Student: The target is an HTH gntR-type domain-containing protein from Actinomycetes, with this sequence: MDIDIDPDSSTAPFDQLRLQIIEQVRSGQLIAGTKIPTVRALAVEVGLAPNTVAKAYRELGEQGVIETRGKQGTFIASGGDPIRAGAEKAATGYVHELRKLGVSDEEILGFVQSALRGAE

The starting design is an antibody Fv: VH: QVQLVQSGGGVVQPRRSLRLSCAASGFTEPYLGDHWVRQAPGKGLEWVAVIRYDGSKKYYADSVKGRFTVSRDNSKNTLYLQMNSLRAEDTSVYYCARYSFEYDPVTGEDILYITWGQGTLVTVSS VL: QPVLTQPPSASGSPGQRVTISCSGSSSNLGRVNVNWYQQLPGTAPKLLIYSNNKRASGVPDRFSGSKSGTSASLAISGLQSEDEAVYYCAARYGSTIYARVFGGGTKLTVL

Co-folded model of the target and the binder:
Amino acid sequence: MDIDIDPDSSTAPFDQLRLQIIEQVRSGQLIAGTKIPTVRALAVEVGLAPNTVAKAYRELGEQGVIETRGKQGTFIASGGDPIRAGAEKAATGYVHELRKLGVSDEEILGFVQSALRGAE
Amino acid sequence: QVQLVQSGGGVVQPRRSLRLSCAASGFTEPYLGDHWVRQAPGKGLEWVAVIRYDGSKKYYADSVKGRFTVSRDNSKNTLYLQMNSLRAEDTSVYYCARYSFEYDPVTGEDILYITWGQGTLVTVSS
Amino acid sequence: QPVLTQPPSASGSPGQRVTISCSGSSSNLGRVNVNWYQQLPGTAPKLLIYSNNKRASGVPDRFSGSKSGTSASLAISGLQSEDEAVYYCAARYGSTIYARVFGGGTKLTVL
Repeated sequence: MDIDIDPDSSTAPFDQLRLQIIEQVRSGQLIAGTKIPTVRALAVEVGLAPNTVAKAYRELGEQGVIETRGKQGTFIASGGDPIRAGAEKAATGYVHELRKLGVSDEEILGFVQSALRGAE
Repeated sequence: QVQLVQSGGGVVQPRRSLRLSCAASGFTEPYLGDHWVRQAPGKGLEWVAVIRYDGSKKYYADSVKGRFTVSRDNSKNTLYLQMNSLRAEDTSVYYCARYSFEYDPVTGEDILYITWGQGTLVTVSS
Repeated sequence: QPVLTQPPSASGSPGQRVTISCSGSSSNLGRVNVNWYQQLPGTAPKLLIYSNNKRASGVPDRFSGSKSGTSASLAISGLQSEDEAVYYCAARYGSTIYARVFGGGTKLTVL
């Protein structure tokens, strides 16, 4: 994996690693079923402490980007685009909650549009 | 105990060459890369060059580009700065610096740590 | 026209608070973080502050940093005689994450 860690970034090193792995999954550089290095091997490859890499791997696993297959190692998960999966889950939850409040489908869309305009 | 020990400085005539060495010892953790920083007598710090820990990326200040080359020898844990076509304005104390993150298990945060060499004087004089 | 501008000198009395400024532009400090270094006479520089406001290991909490817009500031409270040094700001420079630039340095005198 081609990972560059910026020591001067506001983004923590484990997050830089996590986000760059996600981007390589999204771009197709890392495809589902690809075996990725162990925590210790990747730590050497990217110049970070093993615990920092372990933290990144734990979060990637929680997000469904990677999965452990026991003694076989760690792999890029099927459907490993966590932005798309996370966005679909968030959208479904948002729609369900607002429908419970009696909000119309048109108003549901309108609230999203207002939020986007204010997200600057 | 981590340490960068520098050598290879001295007095040299203009247009000649010199190679600086920076030997690393005591490093057991991975690191990001090594920098060269220089300081002319009575002047401020000037960034000179960087090499990624694996040697895959190298960058130089405009003032030395094309004349200086950074390299490393993994078998000797040593960083080099090859300085060609030396000029009077290259007269400086040269420092090597190693950038790394250390993990703090109490806070769960990565802390930036920079190890500096002791500096070596290069004097370019006719 | 230096990329990062610092006043050449600053002074303060023991126990007081002093600030040292670092000015850049929208293309540098407006976009990137600042580090601060202390250089005691005859020694190599030492990292004080990184990522605008994070103290390096072993740096007392009387040292603090901030950045707003295109300007950064190092503050030293409870000034002590051993704080007499030259202080440099630095930032990432150019299109890579690797190249750096230093300010001109500020010589702090403790009166």

How does it sit?

Tutor: All structures and binding changes here are a model's predictions, not observations. Numbering runs sequentially along each chain. The Fv covers the target's acidic N-terminal loop, around I3 to S10, where VH R52 and K57 pair with D4, and VL R92 and R100 with D6. The VH loops also reach target P13 and the helices and turn from A43 to K55.

Student: What does E to Y at position 102 of VH do? This CDR-H3 glutamate has no steady target contact.

Tutor: It is predicted to be neutral, so the start remains the running best. The tyrosine finds no partner either, although VH G108 loses its backbone hydrogen bond to target K55.

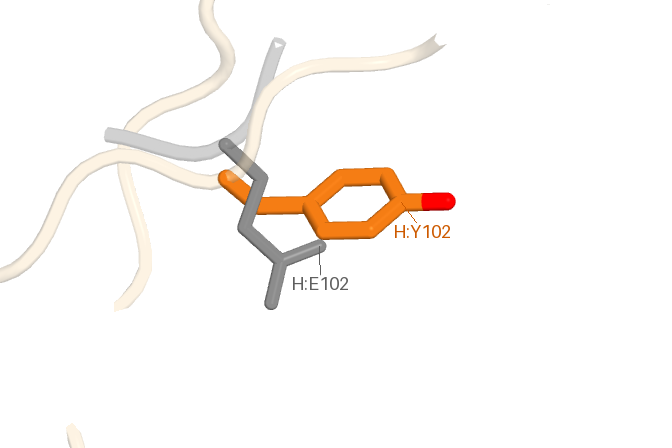
VH E to Y at position 102, with no target residue near enough to draw; close-ups show old side chains gray, new ones orange and target residues blue. Only one of the repeated predictions is pictured each time, with dashes for its possible hydrogen bonds; the text counts only contacts that most of the models share.

Student: Its neighbor, VH Y103, rests against target N51. What about Y to T at position 103?

Tutor: That is predicted to be severely damaging, and the complex can no longer be placed reliably. A short, branched threonine probably cannot replace the ring's broad surface.

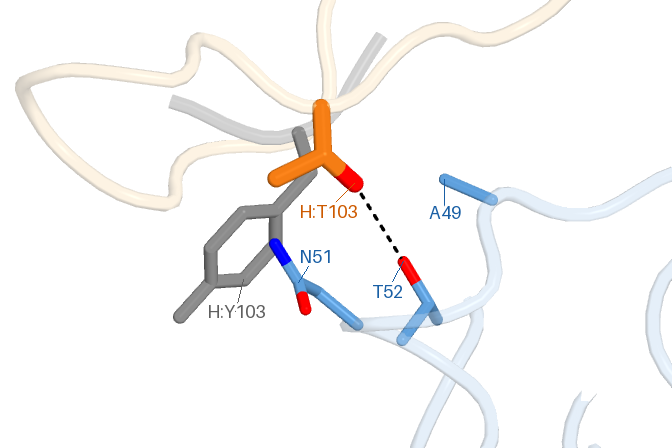
VH Y to T at position 103, with target A49, N51 and T52.

Student: In CDR-L2, VL S51 hydrogen-bonds to the backbone of target S9. And S to F at position 51?

Tutor: Computed binding goes down sharply, leaving the binding geometry uncertain. Phenylalanine's side chain cannot hydrogen-bond, and its rigid ring may crowd this polar loop.

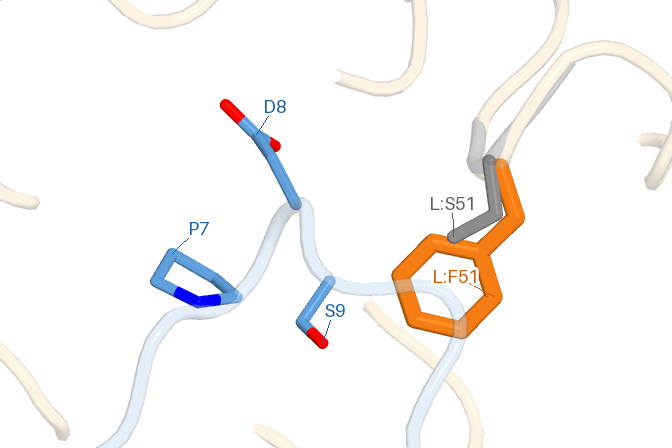
VL S to F at position 51, with target P7, D8 and S9.

Student: VH L112, in CDR-H3, touches target P7. How does L to Y at position 112 fare?

Tutor: It is expected to hurt, and no dependable arrangement emerges. Tyrosine may be too large for the space beside the proline. None of these mutations is kept.

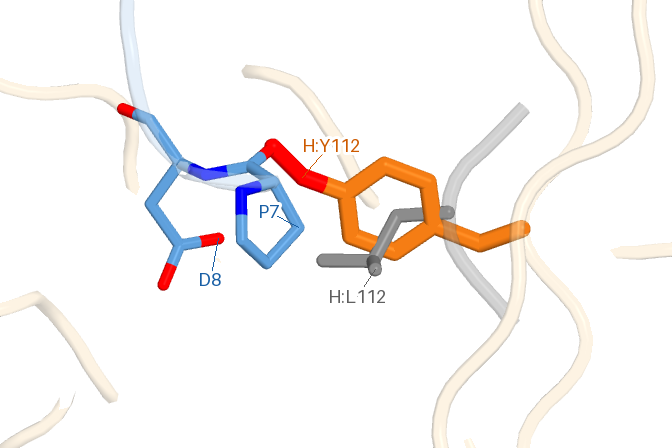
VH L to Y at position 112, with target P7 and D8.

Student: VH Y53, in CDR-H2, lies against target E45 and V46 and hydrogen-bonds to their backbone. What of Y to W at position 53?

Tutor: This is predicted to be beneficial and becomes the running best. Tryptophan covers V44 and E45 and keeps the E45 backbone bond. VH R52 now bonds to that backbone too, while the G108 bond to K55 goes. The gain may owe more to R52 than to the larger ring.

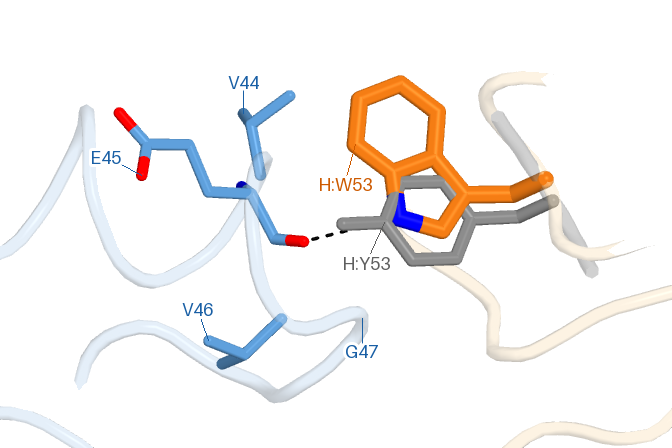
VH Y to W at position 53, with target V44, E45, V46 and G47.

Student: In CDR-H1, VH L32 nestles among target I5, P7 and G47. What happens with L to N at position 32?

Tutor: Computed binding goes down. Asparagine stays against P7 and bonds to the I5 backbone, but gives up leucine's packing with I5 and G47, and VL bonds around target S9 and S10 shift. Nonpolar contact seems worth more here than the new bond.

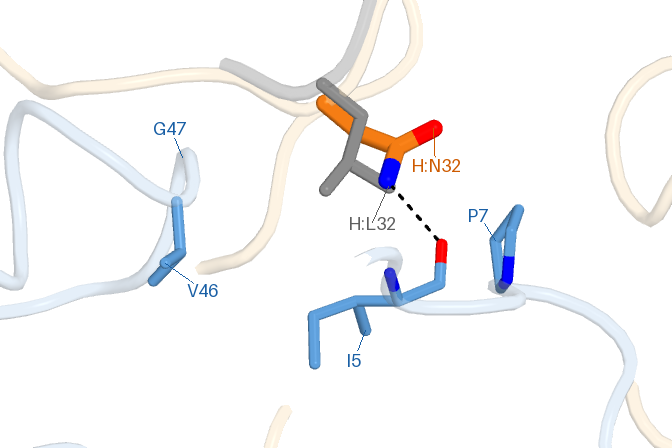
VH L to N at position 32, with target I5, P7, V46 and G47.

Student: Consider Y to S at position 31 with F to W at position 101, both in VH. Y31 only grazes target G47, while F101 meets P7, P13 and L48.

Tutor: Together they are predicted to be highly deleterious, with no trustworthy model of the complex. Tryptophan might overfill that hydrophobic patch, or Y31 might support its own loop. Neither can be singled out.

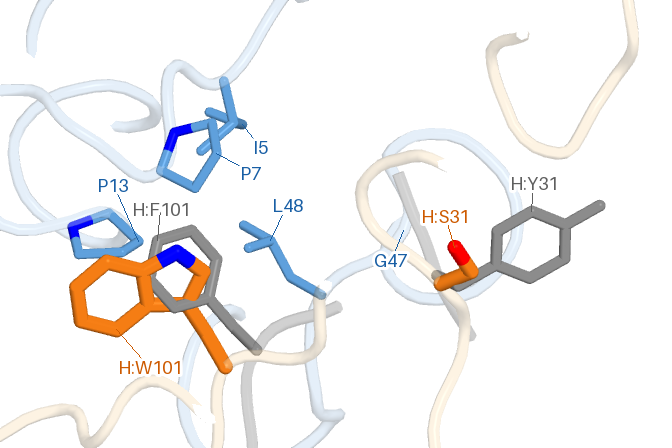
VH Y to S at position 31 and F to W at position 101, with target I5, P7, P13, G47 and L48.

Student: Back to VH Y103, against target N51. What about Y to F at position 103?

Tutor: It is predicted to be tolerated, without displacing the running best. Phenylalanine keeps the N51 contact, so the hydroxyl looks dispensable.

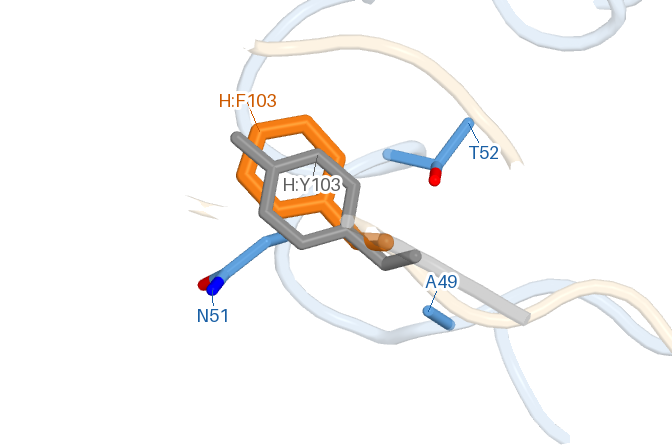
VH Y to F at position 103, with target A49, N51 and T52.

Student: And Y to Q at position 103, replacing that same VH ring beside N51?

Tutor: Glutamine is predicted to be harmful. It only brushes target N51 and T52. Taken with threonine and phenylalanine, this suggests the spot needs a flat aromatic face, even though N51 is polar.

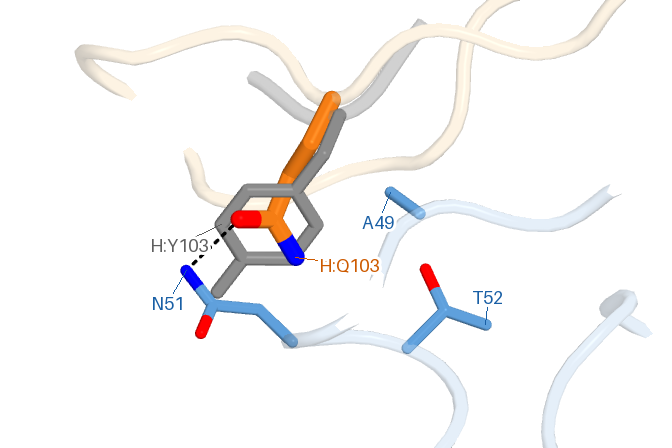
VH Y to Q at position 103, with target A49, N51 and T52.

Student: VH W53 covers target V44 and E45 and bonds to the E45 backbone. What does W to P at position 53 do?

Tutor: It is predicted to be advantageous, giving a new running best. Yet proline has no lasting target contact. VL I97 gains target I5, and VH Y99 loses P7. These contacts don't explain the gain; perhaps proline favors a useful loop shape.

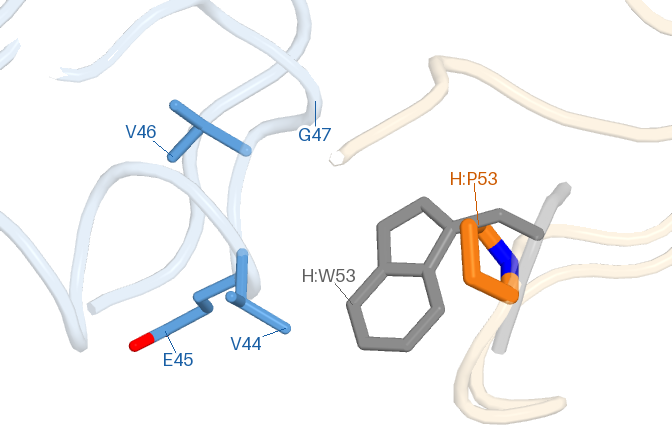
VH W to P at position 53, with target V44, E45, V46 and G47.

Student: VL R100, in CDR-L3, now has a salt bridge with target D8. How about R to G at position 100?

Tutor: Expect it to hurt badly, by the predictions. Glycine reaches nothing, and although VL R92 picks up D8, contacts fade between VL I97 and I5, VL Y98 and D4, and VH R52 and E45. The arginine probably holds the acidic loop in place, and glycine may also loosen CDR-L3.

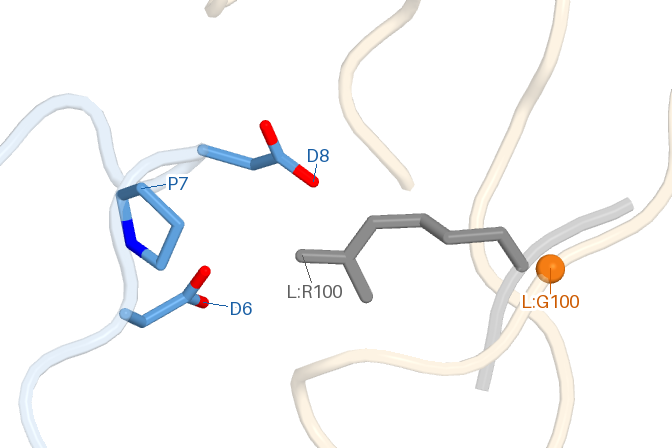
VL R to G at position 100, with target D6, P7 and D8.

Student: VH G33, in CDR-H1, makes no consistent target contact. What about G to R at position 33?

Tutor: Computed binding goes up, and this becomes the running best. Arginine hydrogen-bonds to the backbone of target I5, and its charge plausibly suits the surrounding aspartates. VH Y99 regains P7 and G108 regains K55, though P30 loses L48.

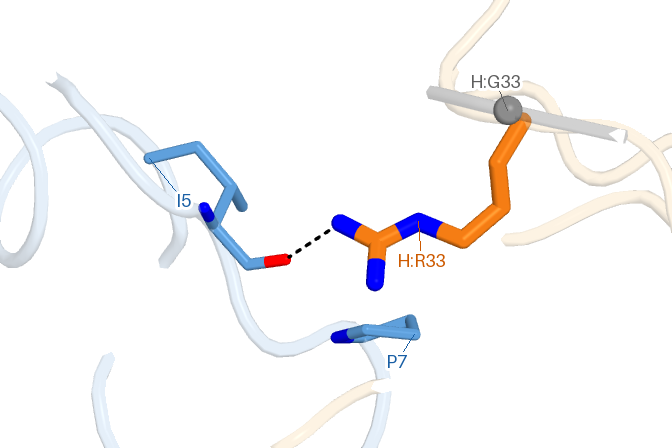
VH G to R at position 33, with target I5 and P7.

Student: VL T96, in CDR-L3, also lacks a steady partner. And T to N at position 96?

Tutor: That is predicted to be harmless but no improvement, so it is not kept. Asparagine likewise stays clear of the target.

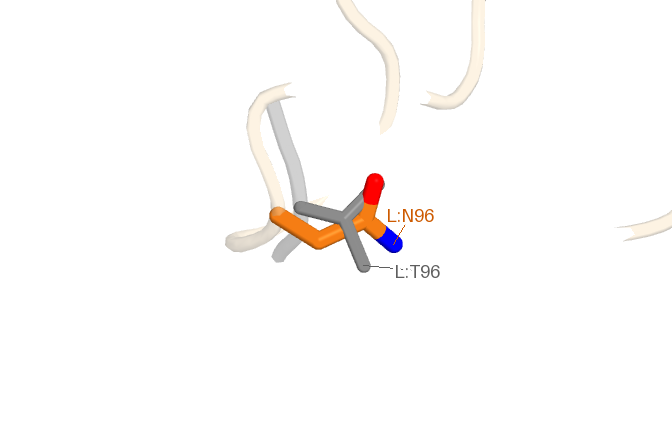
VL T to N at position 96, with no target residue near enough to draw.

Student: What about L to V at position 32 of VH, where leucine touches target I5, P7 and G47?

Tutor: Valine is predicted to be deleterious. It keeps P7 and G47 but misses I5, while VL I97 also loses I5 and VH R52 its bond to E45. With the asparagine result, this suggests a need for both reach and nonpolar character.

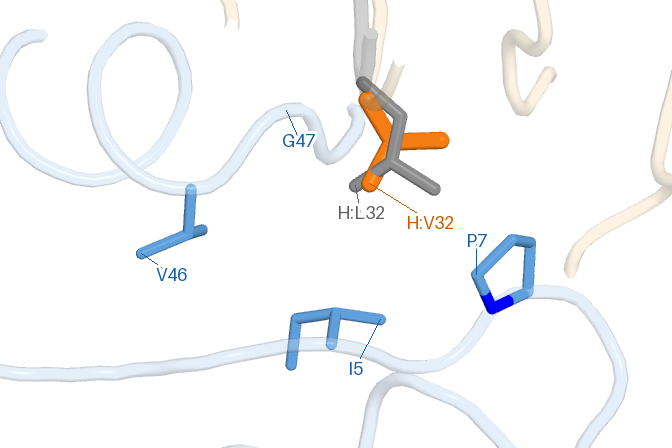
VH L to V at position 32, with target I5, P7, V46 and G47.

Student: VL R92, in CDR-L3, forms a salt bridge with target D6. How does R to H at position 92 fare?

Tutor: The prediction is neutral, and the running best stands. Histidine hydrogen-bonds to D6 and lies against D6 and D8, which apparently compensates for the lost charge pair.

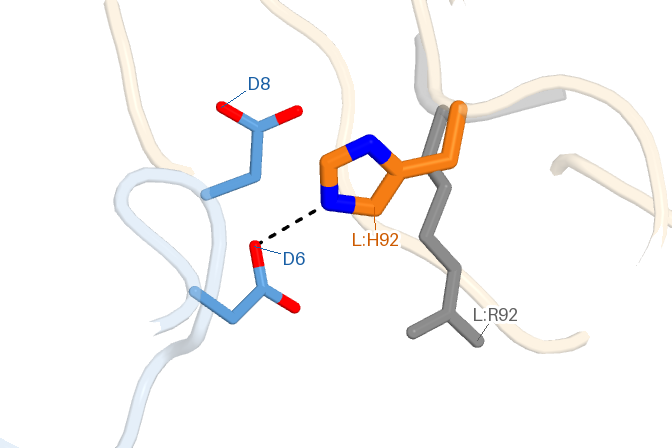
VL R to H at position 92, with target D6 and D8.

Student: Nearby, VL I97 runs along target D4, I5 and D6. What of I to F at position 97?

Tutor: It is predicted to be tolerated, with no gain, so isoleucine stays. The ring touches D4 and D6 but not I5. Extra bulk seems to add little here.

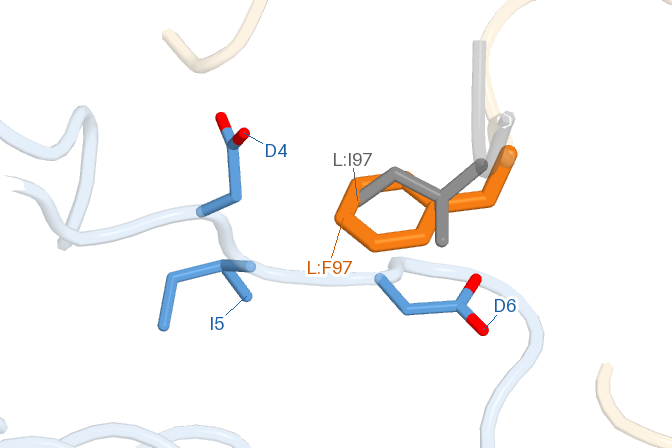
VL I to F at position 97, with target D4, I5 and D6.

Student: What about P to H at position 53 of VH with S to Q at position 51 of VL? The proline has no steady contact, and the serine bonds to the target's S9 backbone.

Tutor: The pair is predicted to be helpful and becomes the running best. VH H53 bonds to the E45 backbone and lies along E45, V46 and G47. VL Q51 bonds to the P7 and S9 backbone and presses against D8 and S9, probably because it is flexible and polar, unlike phenylalanine. VH P30 regains L48, while VH K57 loses a salt bridge to D2 and VL I97 loses I5. Neither mutation can be credited alone.

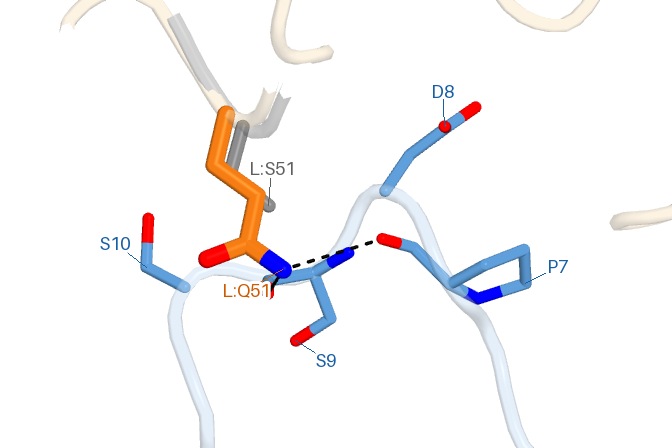
VL S to Q at position 51, with target P7, D8, S9 and S10.

Student: Which design is best overall?

Tutor: That one, with VH R33, VH H53 and VL Q51. Its interface is confidently modelled, and its predicted binding is far better than the start's. Its sequence is: VH: QVQLVQSGGGVVQPRRSLRLSCAASGFTEPYLRDHWVRQAPGKGLEWVAVIRHDGSKKYYADSVKGRFTVSRDNSKNTLYLQMNSLRAEDTSVYYCARYSFEYDPVTGEDILYITWGQGTLVTVSS VL: QPVLTQPPSASGSPGQRVTISCSGSSSNLGRVNVNWYQQLPGTAPKLLIYQNNKRASGVPDRFSGSKSGTSASLAISGLQSEDEAVYYCAARYGSTIYARVFGGGTKLTVL

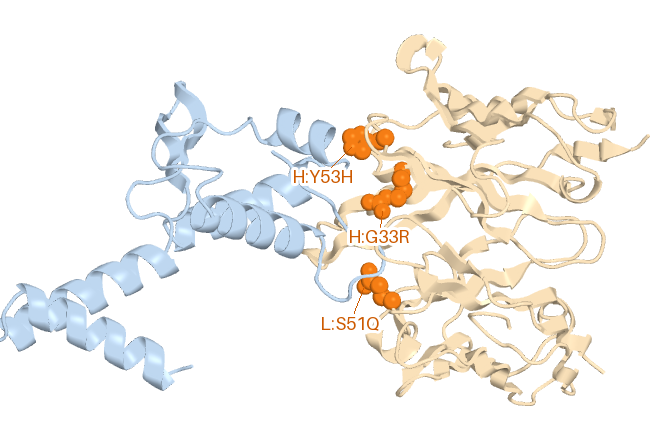
The final complex, with the target pale blue, the binder pale orange and side chains that differ from the start as orange spheres.

Student: So what does this target want from a binder?

Tutor: The predictions favor nonpolar side chains fitted around target P7: leucine at VH 32 and 112, alongside F101, whose mutation is seen only in a pair. They favor an aromatic ring at VH 103 against N51. The acidic loop suits positive charges and hydrogen-bond donors: VL R100 at D8, VH R52 and K57 at D4, VH R33 at the I5 backbone, and a polar side chain at VL 51. VH 53 accepts very different residues, and VH 102 and VL 92, 96 and 97 tolerate the substitutions tried.

They argue against shortening VH L32 or making it polar, removing the ring at VH 103, stripping away VL R100, and putting bulky aromatics at VL 51 or VH 112.